# Mutations in a minibinder against a nuclear transport factor 2 family protein

The target was a nuclear transport factor 2 family protein from Burkholderiales.

Target sequence: MNESPTSTAMEPSAFLEPLAVYLEAFAEHDAARRGELLTRCLTADAEIWGPKRVFAGYAAISEKIAGFHKNWPECRLVLASGVNTFGNVARFAKAIVNEEGSVVASGQSVLELAPDGRISRVIPFWEALPPIPLLWPQHLAVPSSRETPNAA

Starting binder: RRRDDDDDDFFDFRDLRDPEAQKFIVQQLIQNMMTFMQEVRDLIRSGKISPESRELLRRFLREMKREFERIFRHYQEDFPEDFADEVRRFIERF

Computed backbone of the complex, before any changes:
């Protein structure tokens, strides 16, 4: 009785098709065409996480993409790495690029696939990472393991 | 809806404002994109995916190549010359 559960590791290529369709949908300005693309790559209850709320389902996600086009009309979301995978989860780098090719923002996202191969969740992170808080223990102040404590 | 526009949180990102950090980040992006584009082309050529998937990935690769070249053209003078030469050779062969 050693069978792996349903979250058996997926091949990296299994992430490429839904990701490619998702990026095509993200680039699509026409709402009807974008909706078609989203149904091909997302589960019906798929989520994209934002810093203040979760966007769930085709309509909410499509509306949020439309908001990106409205606020940054000359920009595109670009995949900036391959996928780093574990089980049904992938991590990858991304960038926002303007018409001149300038990188306006960069970051990484985590992506989950449902068993049917469609995307069920996207969790985006953007640079820059916050600095190490001052409350962080000075762990490097401890590795004096070669010293003799009782050397008096 | 005005509050939503003011706090559009789908993309809470900041401009890359440090020119030196920007150059380093972009050089890493270009390197990673080259590696990935090669992997996608190898998959397309492998014969191990359906004709429909192959056509989808070919279209995807074309768009990624366009963006890659646009980014490189914008930043190429900022890169070390040996790196820039490496990328130019990649573009010629790819």
């Amino acid at each position: 009785m050693n069978e792996s559960p349903t979250s058996t590791a997926m091949e990296p290529s299994a992430f490429l098709e839904p990701l490619a369709v998702y990026l095509e949908a993200f680039a699509e300005h026409d709402a009807a065409r974008r909706g078609e693309l989203l149904t091909r790559c997302l589960t019906a209850d798929a989520e994209i996480w934002g810093p203040k709320r979760v966007f769930a389902g085709y309509a909410a996600i499509s509306e949020k993409i439309a908001g990106f086009h409205k606020n940054w009309p000359e920009c595109r979301l670009v995949l900036a790495s391959g996928v780093n995978t574990f089980g049904n989860v992938a991590r990858f780098a991304k960038a926002i690029v303007n018409e001149e090719g300038s990188v306006v923002a960069s970051g990484q996202s985590v992506l989950e696939l449902a068993p049917d191969g469609r995307i069920s969740r996207v969790i985006p992170f953007w640079e820059a990472l916050p600095p190490i808080p001052l409350l962080w223990p000075q762990h490097l102040a401890v590795p004096s393991s070669r010293e003799t404590p009782n050397a008096a | 809806r005005r509050r939503d526009d003011d706090d559009d949180d789908f993309f809470d990102f900041r401009d890359l404002r440090d020119p030196e950090a920007q150059k380093f980040i972009v050089q890493q992006l270009i390197q990673n994109m080259m590696t990935f584009m090669q992997e996608v082309r190898d998959l397309i050529r492998s014969g191990k995916i359906s004709p429909e998937s192959r056509e989808l990935l070919r279209r995807f690769l074309r768009e990624m190549k366009r963006e890659f070249e646009r980014i490189f053209r914008h930043y190429q003078e900022d890169f070390p010359e040996d790196f820039a030469d490496e990328v130019r050779r990649f573009i010629e062969r790819f």

Every structure and binding outcome here was computed, and none was measured.

## Glutamine in place of Asp8, threonine in place of Ile71

The binder's loop residue Asp8 had no lasting partner, while Ile71, on helix 2, rested against target Val97. After both mutations, the binder was predicted to hold the target more loosely than the parent sequence, which was retained. Gln8 reached target Lys52, and Thr71 traded Val97 for a hydrogen bond to the target's Gly101 backbone, perhaps a poor exchange for nonpolar packing.

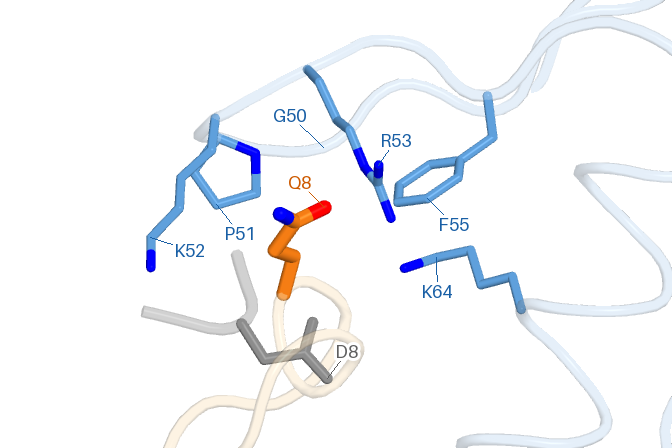
Glutamine (orange) in place of Asp8 (gray, overlaid from the old binder), with target residues including Lys52 in blue. In every panel, a dashed line is a polar contact in that particular model; some don't hold up in repeat predictions, and the text doesn't count them.

## Tyrosine in place of Phe36, histidine in place of Ser53

Phe36, on helix 1, touched target Leu16, Leu79, Ser81 and Gly82; Ser53, on helix 2, hydrogen-bonded to target Glu17. The pair hurt modelled binding severely and was discarded. Tyr36 lost Leu16, His53 left Glu17, and binder Leu43 parted from target Ser13, suggesting that added bulk pried this region away.

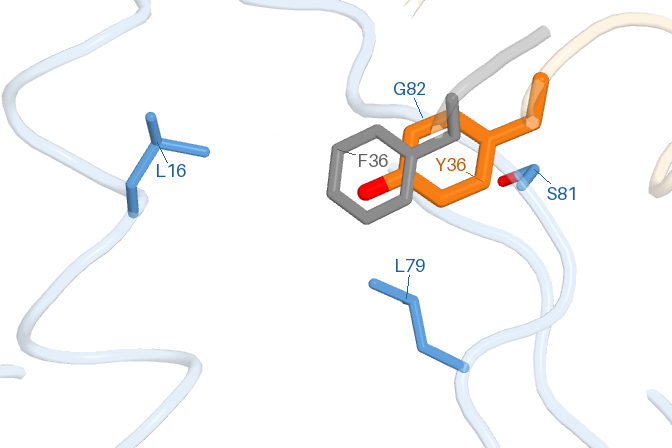
Tyrosine in place of Phe36, beside target Leu16, Leu79, Ser81 and Gly82.

## Tyrosine in place of Asp15, valine in place of Leu29

Loop residue Asp15 grazed target Val104, and Leu29, on helix 1, met target Ala80 and Val103. Together, the mutations appeared binding-neutral in the prediction and were not kept. Tyr15 found no stable partner and Val29 retained only Ala80, so leucine's longer reach seemed dispensable.

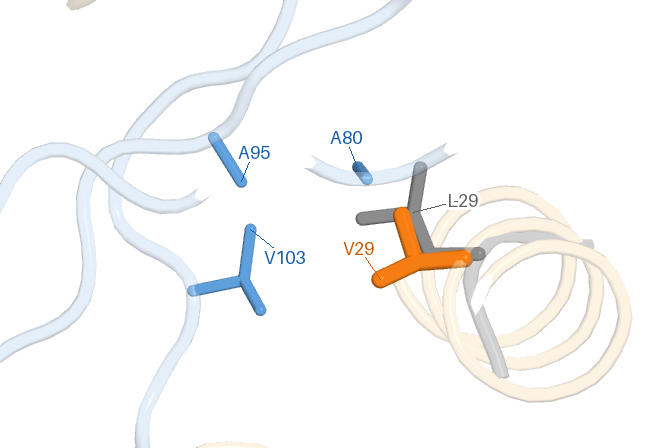
Valine in place of Leu29, with target Ala80, Ala95 and Val103.

## Methionine in place of Phe10, arginine in place of Glu67

Loop residue Phe10 lay against target Phe26, Ile48, Phe55 and Lys64; Glu67, on helix 2, formed a salt bridge with target Arg76. The mutant was a looser predicted binder than the parent sequence and was dropped. Met10 kept all but Phe26, while Arg67 set a positive charge beside Arg76. Repulsion was the likelier cause, though it was not isolated.

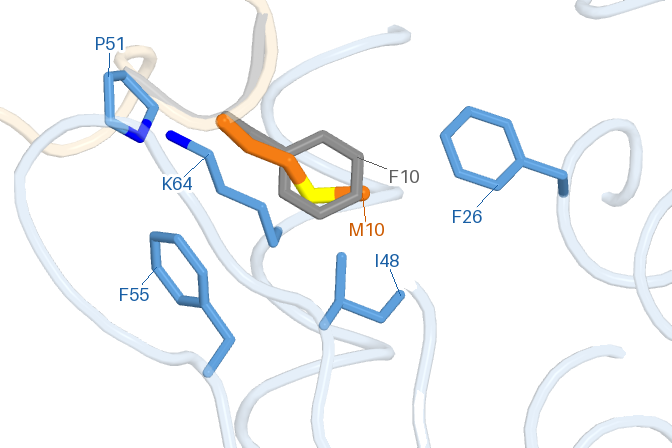
Methionine in place of Phe10, among target Phe26, Ile48, Phe55 and Lys64.

## Tryptophan in place of Arg59, phenylalanine in place of Tyr75

On helix 2, Arg59 paired with target Glu24, and Tyr75 hydrogen-bonded to target Ser102 and the Val103 backbone. With these mutations, the computed hold was looser, and the parent sequence stood. Trp59 still touched Glu24, and Phe75 touched Ser102, but the salt bridge and hydrogen bonds were gone. Either loss could have mattered.

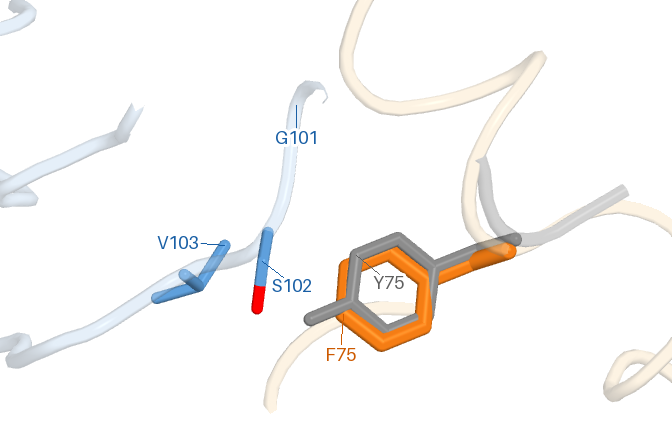
Phenylalanine in place of Tyr75, near target Gly101, Ser102 and Val103.

## Tryptophan in place of Asp8, asparagine in place of Ser53

Asp8 lacked a regular contact, whereas Ser53 bonded to target Glu17. The mutations neither helped nor hurt predicted binding and were set aside. Asn53 preserved the hydrogen bond, and Trp8 spread over target Phe26, Lys64, Gly67 and Phe68. Binder Phe10 and Phe11 gave up some packing, possibly cancelling the gain.

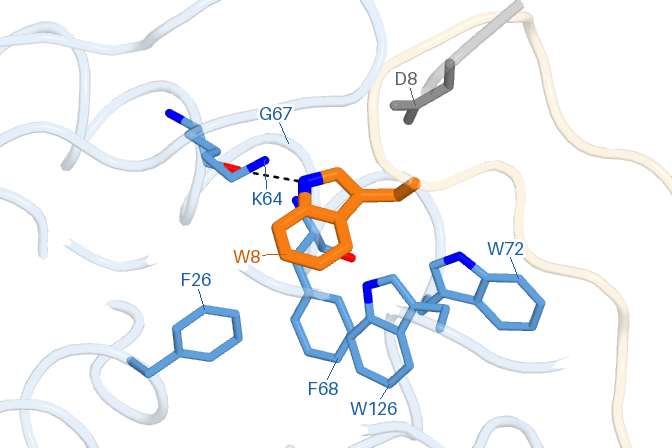
Tryptophan in place of Asp8 (overlaid), with target Phe26, Lys64, Gly67 and Phe68.

## Asparagine in place of Asp7, glycine in place of Phe36

Loop residue Asp7 brushed target Lys52, and Phe36 covered the target patch around Leu16 and Leu79. Taken together, the mutations appeared to favor modelled binding, and this mutant became the parent sequence. Asn7 had no persistent contact and Gly36 hardly any, but binder Val40 now reached target Leu16, and binder Leu57 met target Glu17. Removing the ring may have let the helices settle, although the loop's lost charge could also have contributed.

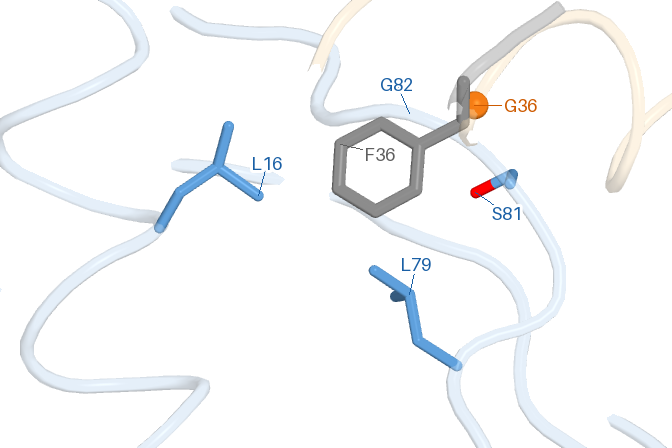
Glycine in place of Phe36, opposite target Leu16, Leu79, Ser81 and Gly82.

## Glutamate in place of Asp9, tryptophan in place of Phe10

Asp9 now paired with target Arg53 and touched Phe55, while Phe10 met target Phe26 and Lys64. The mutant was computed to bind about as tightly as the parent sequence and was not adopted. Glu9 kept the salt bridge, and Trp10 engaged Phe55 and Lys64. Conserving charge and aromatic character probably left little to choose between them.

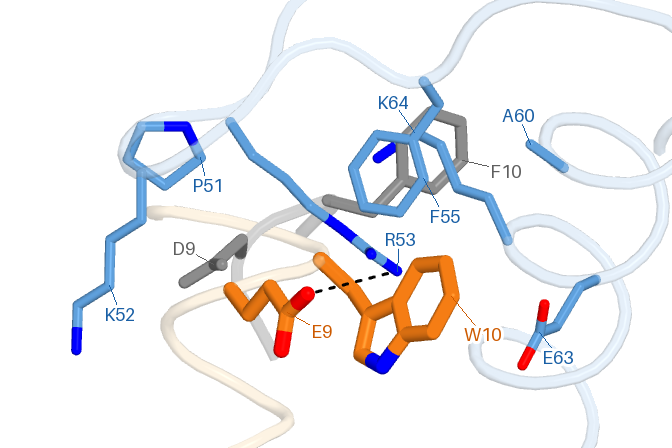
Tryptophan in place of Phe10 and glutamate in place of Asp9, near target Arg53, Phe55 and Lys64.

## Glycine in place of Phe10, valine in place of Leu29

Phe10 leaned on target Phe26 and Lys64, and Leu29 on target Ala80 and Val103. After both were shortened, the predicted hold was about the same, and the parent sequence remained. Gly10 and Val29 only skimmed the target, implying that neither larger side chain was essential in this background.

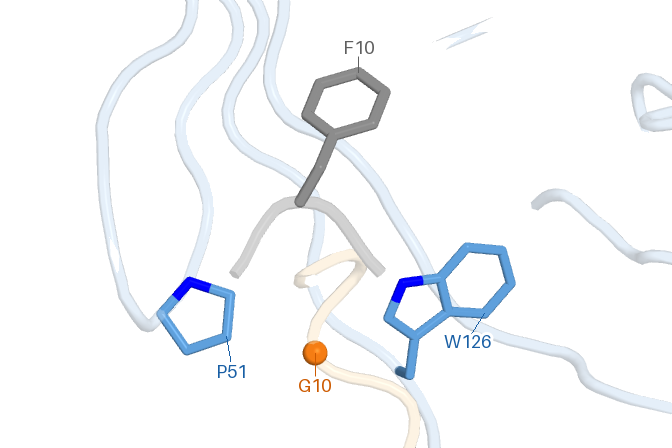
Glycine in place of Phe10 (overlaid), with target Pro51 and Trp126.

## Tyrosine in place of Leu57, alanine in place of Arg59

On helix 2, Leu57 sat against target Leu16 and Glu17, while Arg59 had no consistent partner in this parent sequence. The pair greatly hurt computed binding and was rejected. Tyr57 hydrogen-bonded to the target's Ser13 backbone, but binder Val40 and Ser53 lost their packing against Leu16 and Glu17, respectively. The ring probably acted as a wedge.

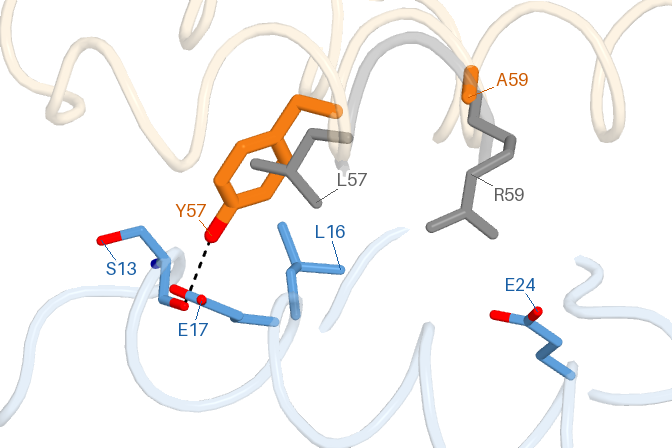
Tyrosine in place of Leu57 and alanine in place of Arg59, with target Ser13, Leu16, Glu17 and Glu24.

## Phenylalanine in place of Arg3, valine in place of Leu43

Loop residue Arg3 made no sustained contact, and Leu43, on helix 1, touched target Ser13. The combination appeared to favor binding in the model and became the parent sequence. Phe3 stayed unengaged and Val43 kept Ser13. Binder Glu39 gained target Gly82 and a hydrogen bond to the Val83 backbone, while binder Leu56 gained target Ala20. The shorter valine may have allowed closer seating, but its effect was not separated from that of Phe3.

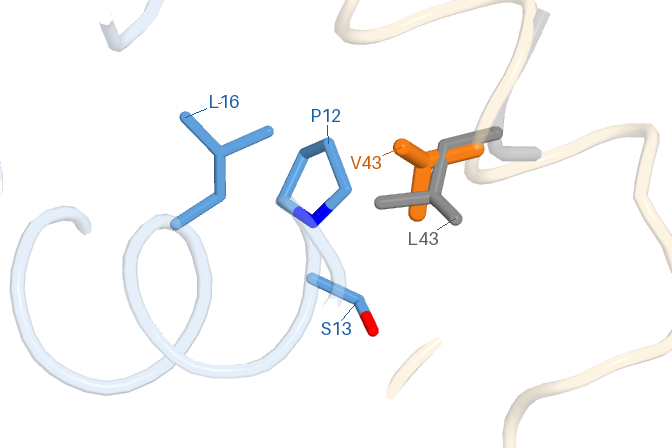
Valine in place of Leu43, beside target Pro12, Ser13 and Leu16.

## Phenylalanine in place of Asp8, glutamine in place of Glu63

Asp8 now formed a salt bridge with target Lys52; Glu63, on helix 2, had no fixed partner. The mutant was predicted to be about as tight a binder as the parent sequence, which stayed. Gln63 grazed target Arg76, and Phe8 exchanged the bridge for target Phe26, Lys64, Phe68 and Trp72, apparently an even trade.

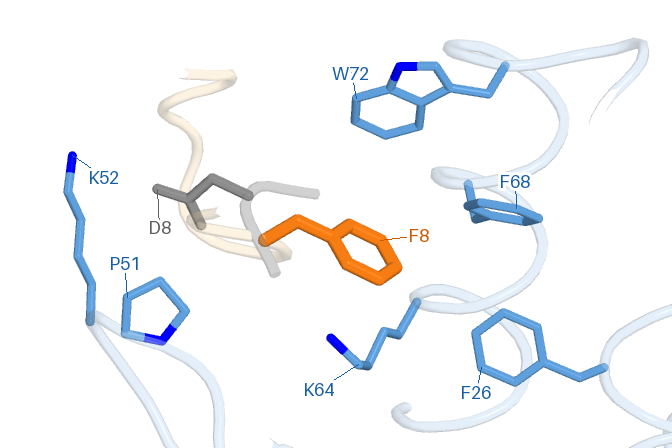
Phenylalanine in place of Asp8, among target Phe26, Lys52, Lys64, Phe68 and Trp72.

## Phenylalanine in place of Asp8, glutamine in place of Glu39

Asp8 paired with target Lys52, and Glu39, on helix 1, engaged target Gly82 and Val83. The modelled hold was much the same after these mutations, and neither was kept. Phe8 met target Lys64 and Phe68. Gln39 preserved the bond to the Val83 backbone, which seemingly needed no charge.

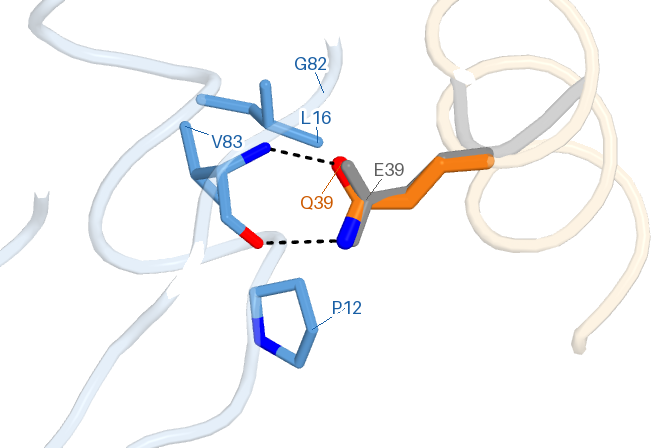
Glutamine in place of Glu39, near target Gly82 and Val83.

## Glutamine in place of Glu39, asparagine in place of Tyr75

Glu39 hydrogen-bonded to target Val83, and Tyr75 to target Ser102 and Val103. The pair neither helped nor hurt expected binding and was left behind. Gln39 kept its bond, and Asn75 made one to the target's Gly101 backbone, perhaps compensating for those of tyrosine.

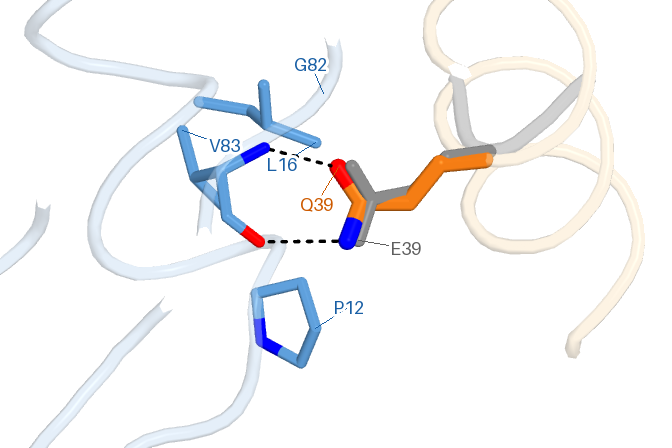
Glutamine in place of Glu39, with target Pro12, Leu16, Gly82 and Val83.

## Tyrosine in place of both Asn32 and Ser53

Asn32, on helix 1, touched target Ser81, and Ser53 bonded to target Glu17. Jointly, the mutations appeared to disfavor predicted binding and were dropped. Both tyrosines touched the same partners, but the hydrogen bond to Glu17 vanished. The same loss with histidine made position 53 the likelier source.

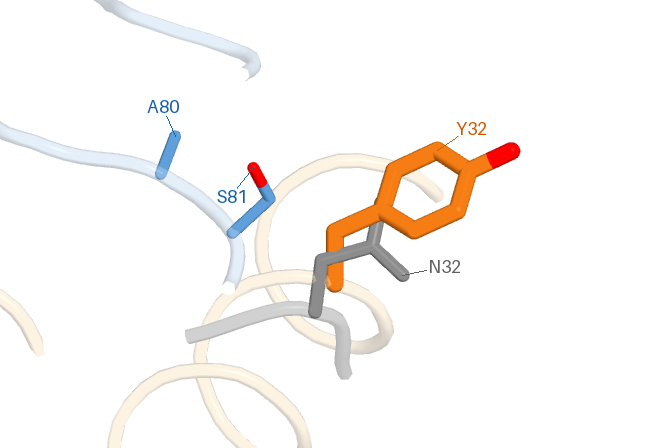
Tyrosine in place of Asn32, beside target Ala80 and Ser81.

## Leucine in place of Asp15, isoleucine in place of Asp78

Neither Asp15 in the loop nor Asp78 on helix 2 reliably touched the target. The mutant roughly matched the parent sequence in computed affinity and did not replace it. Both new side chains remained unengaged, presumably leaving their hydrophobicity unused.

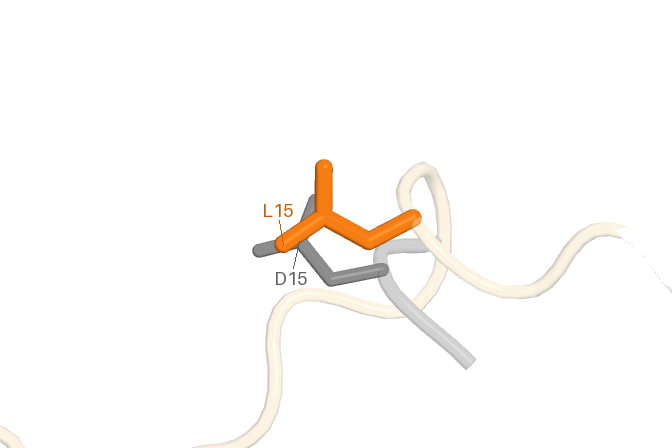
Leucine in place of Asp15, with no target residue near enough to show.

## Glutamine in place of Arg1, leucine in place of Ile49

Arg1 lay against target Trp72, and Ile49, between helices 1 and 2, brushed target Ser13 and Glu17. Afterward, the binder was predicted to hold on about as tightly, and the parent sequence was retained. Gln1 released Trp72 and Leu49 stayed marginal, suggesting that both positions were peripheral.

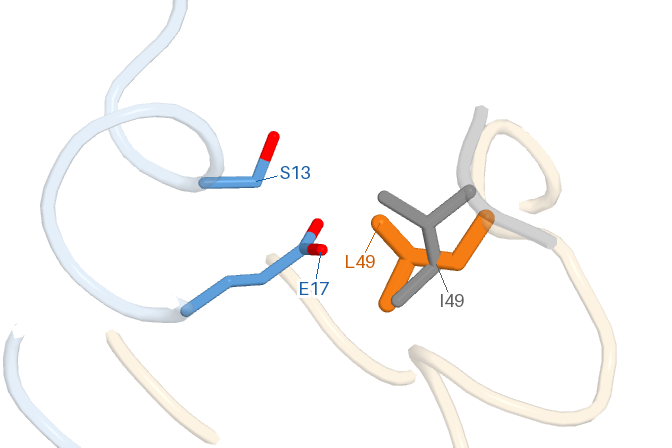
Leucine in place of Ile49, near target Ser13 and Glu17.

## What the predictions favored

The best design carried asparagine in place of Asp7, glycine in place of Phe36, phenylalanine in place of Arg3 and valine in place of Leu43. It was predicted to bind better than the start, with a confidently modelled interface.

Final binder: RRFDDDNDDFFDFRDLRDPEAQKFIVQQLIQNMMTGMQEVRDVIRSGKISPESRELLRRFLREMKREFERIFRHYQEDFPEDFADEVRRFIERF

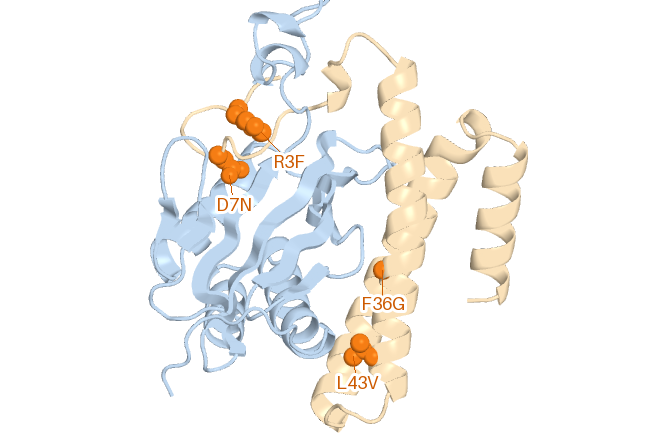
The final complex, with the target pale blue, the binder pale orange and mutated side chains as orange spheres.

Two helices carried much of the modelled interface. Binder Val40, Leu56, Leu57, Phe60 and Ile71 supplied nonpolar packing across target Leu16, Ala20, Val21, Leu23, Leu79 and Val97. Although paired mutations left individual credit uncertain, the predictions favored compact binder residues near target Ser13 and Leu16: glycine at 36, valine at 43 and leucine at 57.

They also favored a small hydrogen-bonding residue at 53 for target Glu17, an acid at 67 for target Arg76, and hydrogen-bonding groups at 39 and 75 for the target's backbone. Binder Arg59 complemented target Glu24, though not in every model.

Designs fared worse with tyrosine at 36 or 57, a ring at 53, a positive charge at 67, or the joint loss of polar bonds at 59 and 75. Aromatic residues at binder position 8 and hydrophobic ones away from the interface at 15 and 78 brought no predicted gain.